Client: The target is 5-carboxymethyl-2-hydroxymuconate isomerase from Lactonifactor: MTVTERYIILFTCIEDQAFGVQEAEMFWRIAADEVYENTGVYISAMICEHKLICGEMLGCKMDERCVQIVCVRNPSEFHSREVYFELLKRILVKVKKQMKNPKAAFTAEQIEFTYFNSVNETDTL

The starting design is an 80-residue minibinder: DDLDDHKDKLKYLFYRAVDDYLKENGKDDANYKSALEQIGKDILEFLKKSKDLSKEEIKKLEKLVEKLVEKFDKRQKKLR

Predicted starting complex, target first:
Amino acid sequence: MTVTERYIILFTCIEDQAFGVQEAEMFWRIAADEVYENTGVYISAMICEHKLICGEMLGCKMDERCVQIVCVRNPSEFHSREVYFELLKRILVKVKKQMKNPKAAFTAEQIEFTYFNSVNETDTL
Amino acid sequence: DDLDDHKDKLKYLFYRAVDDYLKENGKDDANYKSALEQIGKDILEFLKKSKDLSKEEIKKLEKLVEKLVEKFDKRQKKLR
């Protein structure tokens, strides 16, 4: 196993309810393509939608949606944590703008990374 | 500033229209490049009708369409 990072980005308080996971996908692809054209590195992501459960006493709306974006640096493909993070930030700035600057939370965590084949022999976790 | 917003909208509409086209026609479609060109023309015409664009802004958006068409066409030709 190799140590790497997982980055989790949460966009909340999306003012235009038309901005969901489909729109975020397109904004990500546009931004990631531009970074790829400039650097040769494509930052892949997984995207999903959550319902935000947040108390009305905190100023939240009942129907608030959250878009979650998850990126894991594959250390066999990209060795520099610092360069990867810089490119990730460039994408996030562009995507956040296109989503009309929603509130954003950014988390980073250290994880152990391994890859399992599709053939199930005697793999252990 | 306003031009950046128009460019962003053009890029979004182009990416979405190409996705829709490929879902209906597949990535081996022989008409792909001409479809990209038509998509670009349709989006630019839409923006001209719905926005108050200067001649300079129109030229820059036309150049962006040309760049997008070339990018997607080149990308498709690399796939085998």
């Amino acid at each position: 196993m190799t140590v790497t990072e997982r980055y989790i980005i949460l966009f909340t308080c999306i003012e235009d309810q038309a901005f969901g996971v489909q729109e975020a996908e397109m904004f990500w692809r546009i931004a990631a393509d531009e970074v790829y054209e400039n650097t040769g590195v494509y930052i892949s992501a997984m995207i999903c939608e959550h319902k935000l459960i947040c108390g009305e006493m905190l100023g939240c709306k009942m129907d608030e949606r959250c878009v979650q974006i998850v990126c894991v640096r594959n250390p066999s493909e990209f060795h520099s944590r610092e360069v990867y993070f810089e490119l990730l930030k460039r994408i996030l700035v562009k995507v956040k703008k296109q989503m009309k600057n929603p509130k954003a939370a950014f988390t980073a965590e250290q994880i152990e990374f391994t890859y399992f084949n599709s053939v199930n022999e005697t793999d252990t976790l | 500033d306003d031009l950046d917003d128009h460019k962003d909208k053009l890029k979004y509409l182009f990416y979405r229209a190409v996705d829709d086209y490929l879902k209906e026609n597949g990535k081996d479609d022989a008409n792909y490049k001409s479809a990209l060109e038509q998509i670009g023309k349709d989006i630019l015409e839409f923006l001209k009708k719905s926005k108050d664009l200067s001649k300079e802004e129109i030229k820059k958006l036309e150049k962006l369409v040309e760049k997008l068409v070339e990018k997607f066409d080149k990308r498709q030709k690399k796939l085998r």

What is the site like?

Consultant: It is mostly helical, with the target's hydrophobic M26, F27 and I30 bordered by R29 and the acidic E23, D33, E34 and E37. Binder helices 1 and 3 face it. All structures and outcomes here are computed predictions, still needing experimental tests.

Client: What does K27E+K71R do? The binder's K27 sits in a loop without steady target contact; K71, in helix 3, salt-bridges to target E37.

Consultant: It ranks higher and becomes the working design. R71 keeps the bridge and also lies against target D33 and E37. Arginine's broad charged group probably suits this acidic patch, though neither mutation is isolated.

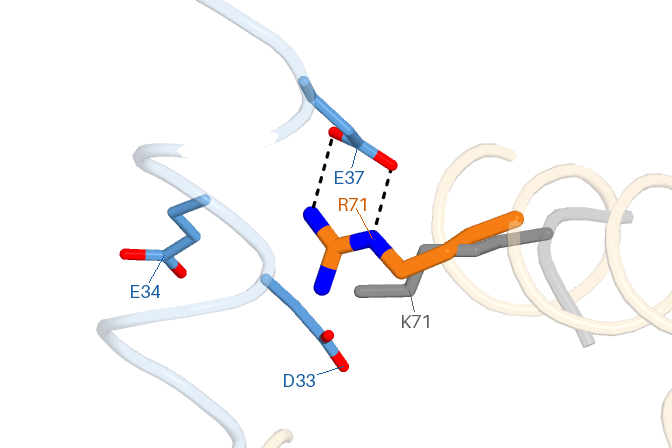
K71R beside target D33, E34 and E37, with the old side chain gray, the new orange and target residues blue. Here and below, any dashes link polar atoms that lie close in one sampled model; a bond that most other predictions lack is treated as absent in the text.

Client: And K11Q+Y12L+D19Y, in helix 1? K11 touches target I30 and pairs with E34, Y12 touches target M26 and F27, and D19 pairs with target R29.

Consultant: This variant ranks higher, so all three carry forward. Q11 retains target I30, L12 meets target E23, M26 and F27, and Y19 covers target M26 and R29, hydrogen-bonding to the latter. Binder R16 gains a bridge to target E23. Added packing may outweigh the lost charge pairs.

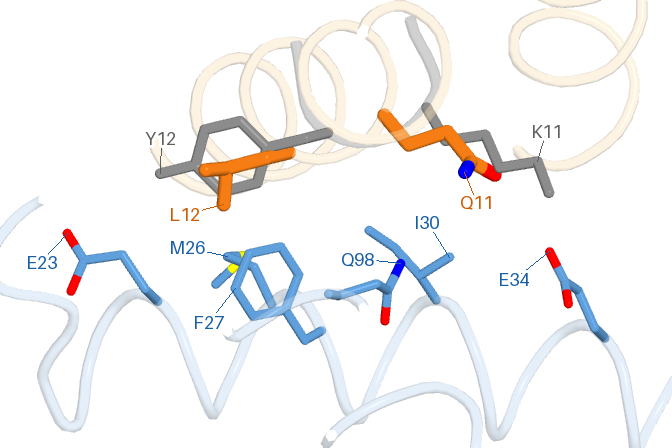
Y12L and K11Q near target M26, F27, I30 and E34.

Client: What about L12I+K78R? L12 spans target E23, M26 and F27; K78, in helix 3, grazes target Y36.

Consultant: It ranks lower and is dropped. R78 hydrogen-bonds to target Y36, but I12 keeps only target F27, and binder Y15 loses target M26. Branching near the backbone may fit position 12 poorly.

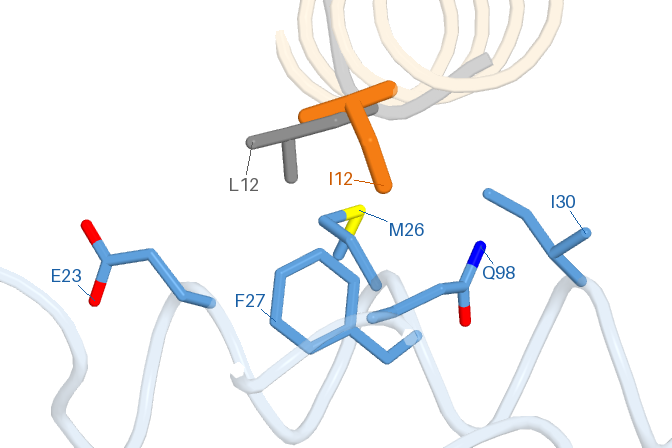
L12I facing target E23, M26 and F27.

Client: D4S+D5E+R71E? In helix 1, D4 pairs with target K97 and D5 has no steady partner; R71 bridges to target E37.

Consultant: That ranks far lower, with no reliable placement on the target. Putting glutamate beside the acidic patch is a plausible cause.

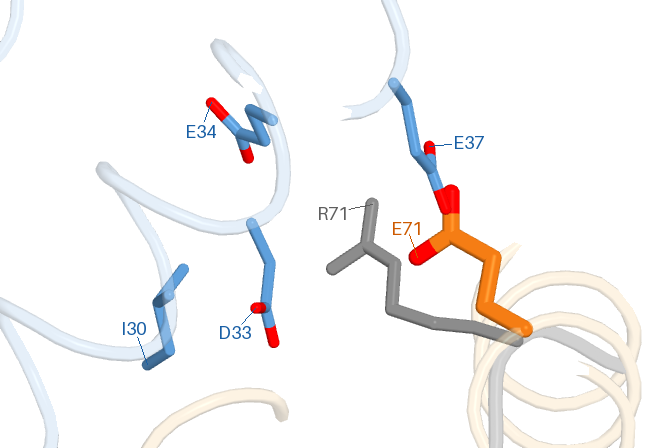
R71E overlaid on the earlier pose, near target D33 and E37.

Client: How about D5E+Q11N+R71Q+R75L? D5 is unengaged, Q11 touches target I30, and helix 3's R71 and R75 pair with target E37 and D33 respectively.

Consultant: The variant falls far lower, and its binding mode is uncertain. Neutral replacements cannot make those salt bridges, which may explain it.

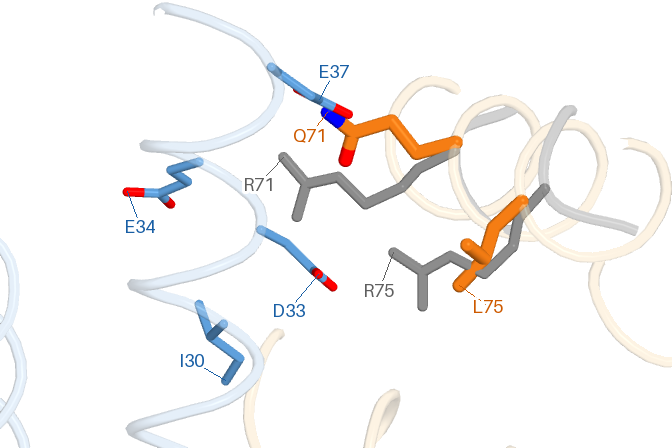
R71Q and R75L overlaid on the earlier pose, near target D33 and E37.

Client: And K67R+K78L? These helix 3 lysines only brush target E37 and Y36 respectively.

Consultant: The rank is about level, and the working design stays. R67 still skims target E37, while L78 has no steady contact. Both positions seem peripheral.

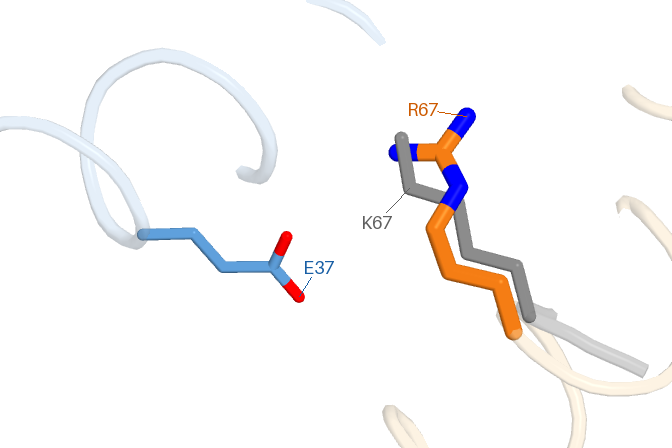
K67R beside target E37.

Client: What of L12Y+R71K+R75E? L12 rests on target E23, M26 and F27, and the arginines pair with target E37 and D33.

Consultant: It ranks far lower. Y12 keeps those contacts and K71 bridges to target D33, but binder Y15 loses target M26. E75 sits near target D33 and E37, suggesting charge repulsion.

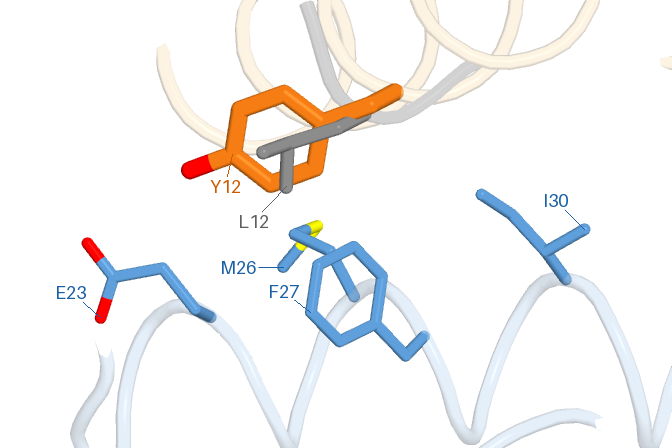
L12Y against target E23, M26, F27 and I30.

Client: L44M+V65S+R71K? L44 in helix 2 and V65 in helix 3 lack steady target contacts; R71 lies along target D33 and E37.

Consultant: This one comes out far lower. K71 keeps the bridge to target E37 without the packing, while binder L12 and Y15 lose target E23 and M26 respectively. Lysine may fit less well, or the other mutations may disturb the binder's fold.

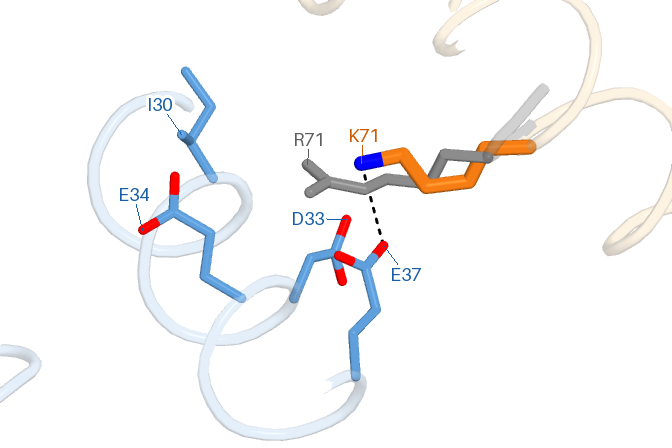
R71K near target D33, E34 and E37.

Client: How does D5N+R16Q+Y19I+R75M fare? D5 is unengaged, R16 and R75 pair with target E23 and D33, and Y19 covers target M26 and R29.

Consultant: It ranks far lower, without a dependable complex. Removing both positive charges and the tyrosine hydroxyl could cost several anchors together.

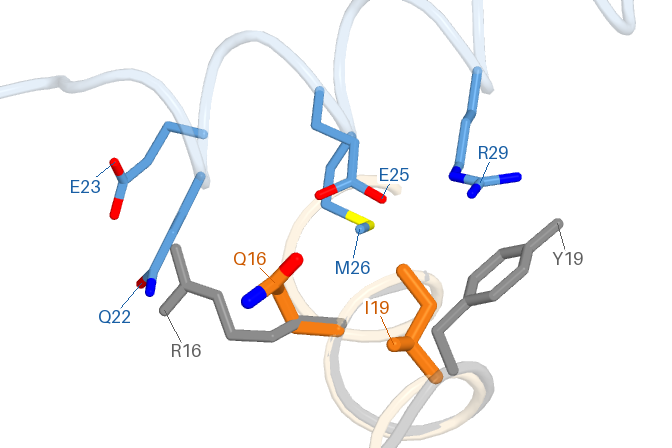
Y19I and R16Q overlaid on the earlier pose, near target E23, M26 and R29.

Client: And D4E+Y15R+K78V? D4 pairs with target K97, and K78 grazes target Y36. Y15, in helix 1, lies across target M26, R29 and I30 and hydrogen-bonds to D33.

Consultant: The ranking is far lower, and no clear pose emerges. I suspect arginine sacrifices aromatic packing while bringing positive charge near target R29.

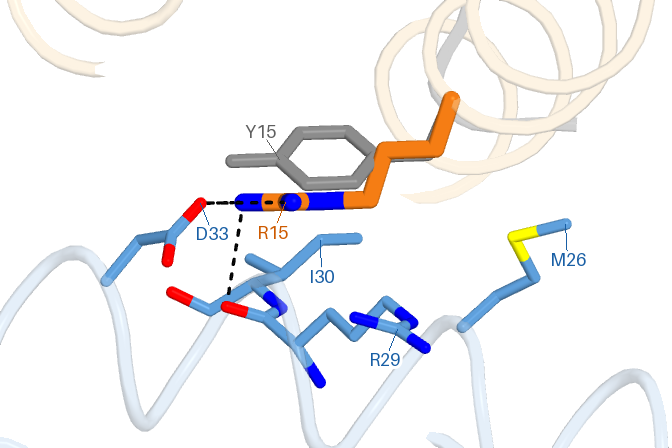
Y15R among target M26, R29, I30 and D33.

Client: D1N+Y19D+E66D+R71K? The binder's loop residue D1 and helix 3's E66 lack steady partners. Y19 meets target M26 and R29; R71 meets target D33 and E37.

Consultant: It lands far lower, with placement unresolved. Reverting positions 19 and 71 plausibly surrenders the packing gained earlier.

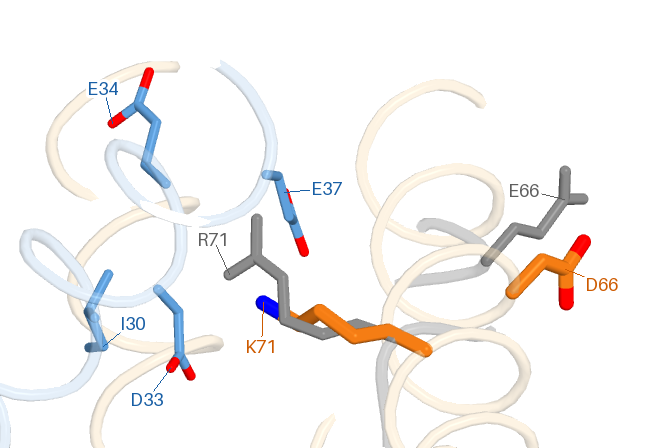
R71K and E66D, with target D33, E34 and E37.

Client: What about D4E+D8N+R16K+E57D? In helix 1, D4 pairs with target K97, D8 brushes target Q98, and R16 pairs with target E23. Helix 3's E57 is unengaged.

Consultant: It ranks higher and becomes the working design. N8 nestles against target F27 and Q98, hydrogen-bonding to Q98's backbone. K16 keeps the bridge to target E23 and adds packing; E4 and D57 have no steady contact. A neutral amide may sit more comfortably than an acid beside the hydrophobic patch, though the credit cannot be separated.

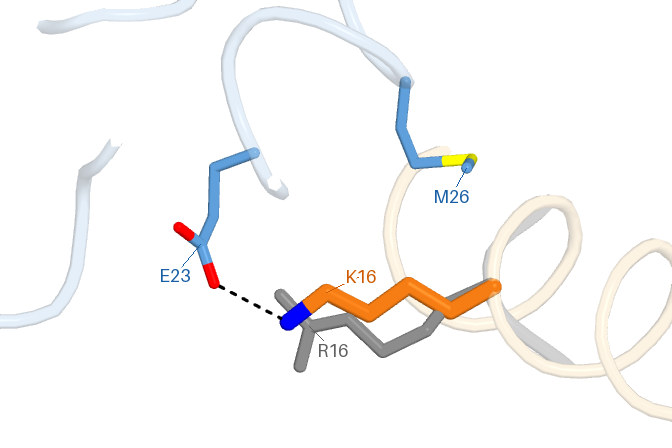
R16K beside target E23 and M26.

Client: And K7I+N8D+K16R? Helix 1's K7 has no steady partner, N8 meets target F27 and Q98, and K16 meets target E23.

Consultant: This ranks lower and is set aside. I7 stays unengaged, D8 merely grazes target Q98, and R16 keeps only the bridge. Binder E4 gains a bridge to target K97, and Q11 a hydrogen bond to target E34, apparently without compensating.

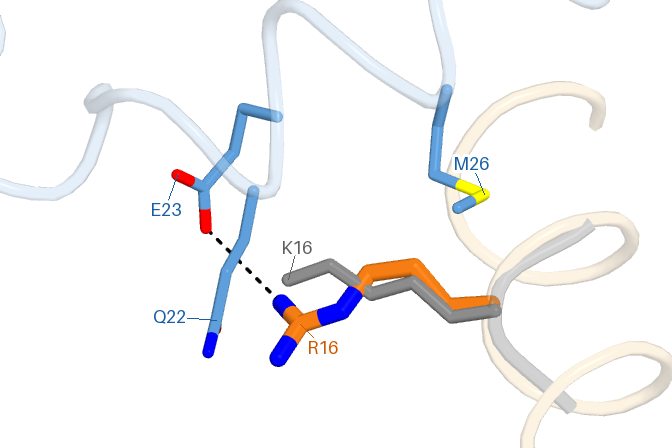
K16R near target Q22, E23 and M26.

Client: D5H+K16V+R71L+R75G? The old residues now pair with target K100, E23, E37 and D33, in that order.

Consultant: Far lower is where it ranks, with no trustworthy pose. Stripping away those charge pairs is the likely reason.

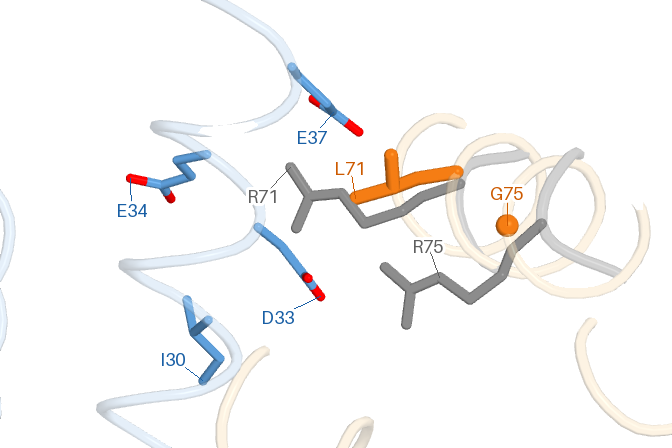
R71L and R75G overlaid on the earlier pose, near target D33 and E37.

Client: How about Y15A+R75K? Y15 covers target M26, R29 and I30, and both old residues engage target D33.

Consultant: The pair ranks far lower, leaving the complex uncertain. Alanine probably leaves a gap where the ring sits, although the shorter lysine could also contribute.

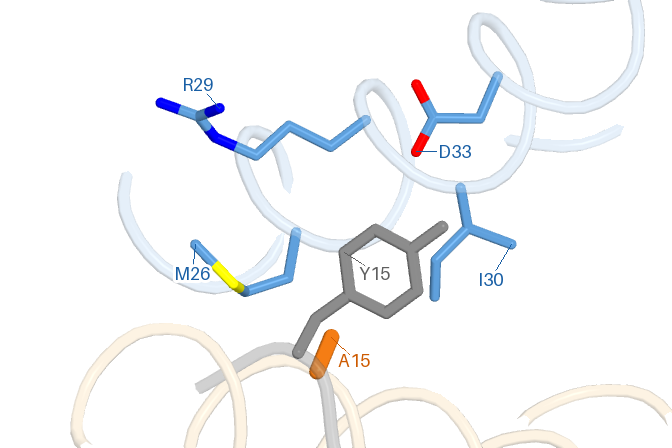
Y15A facing target M26, R29, I30 and D33.

Client: And Q11E+R75E? Q11 touches target I30, and R75 pairs with target D33.

Consultant: It ranks far lower and has no convincing placement. Both mutations add negative charge facing an acidic surface, so repulsion seems likely.

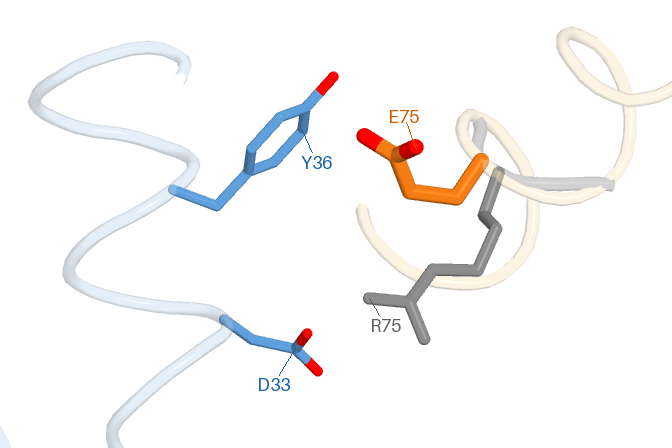
R75E near target D33 and Y36.

Client: Which design is best overall?

Consultant: The one carrying D4E+D8N+K11Q+Y12L+R16K+D19Y+K27E+E57D+K71R ranks far higher than the start, with a confidently predicted interface. Its sequence is: DDLEDHKNKLQLLFYKAVYDYLKENGEDDANYKSALEQIGKDILEFLKKSKDLSKEDIKKLEKLVEKLVERFDKRQKKLR

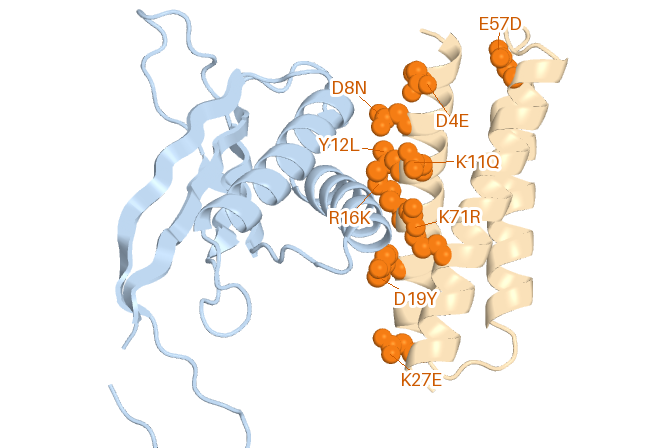
The final complex, target pale blue and binder pale orange, with side chains that differ from the start as orange spheres.

Client: What does this target want from a binder?

Consultant: The predictions favor a helix 1 face with leucine at 12 against target M26 and F27, and tyrosines at 15 and 19 that combine packing with hydrogen bonds to target D33 and R29. Neutral amides at binder positions 8 and 11 suit the edges by target Q98 and I30.

Around that core, they favor complementary charges: binder K16, R71 and R75 opposite target E23, E37 and D33, and binder D5 opposite target K100. They disfavor acidic or neutral replacements for those arginines, loss of either tyrosine, and isoleucine at 12. Since every variant combines mutations, each preference remains an inference.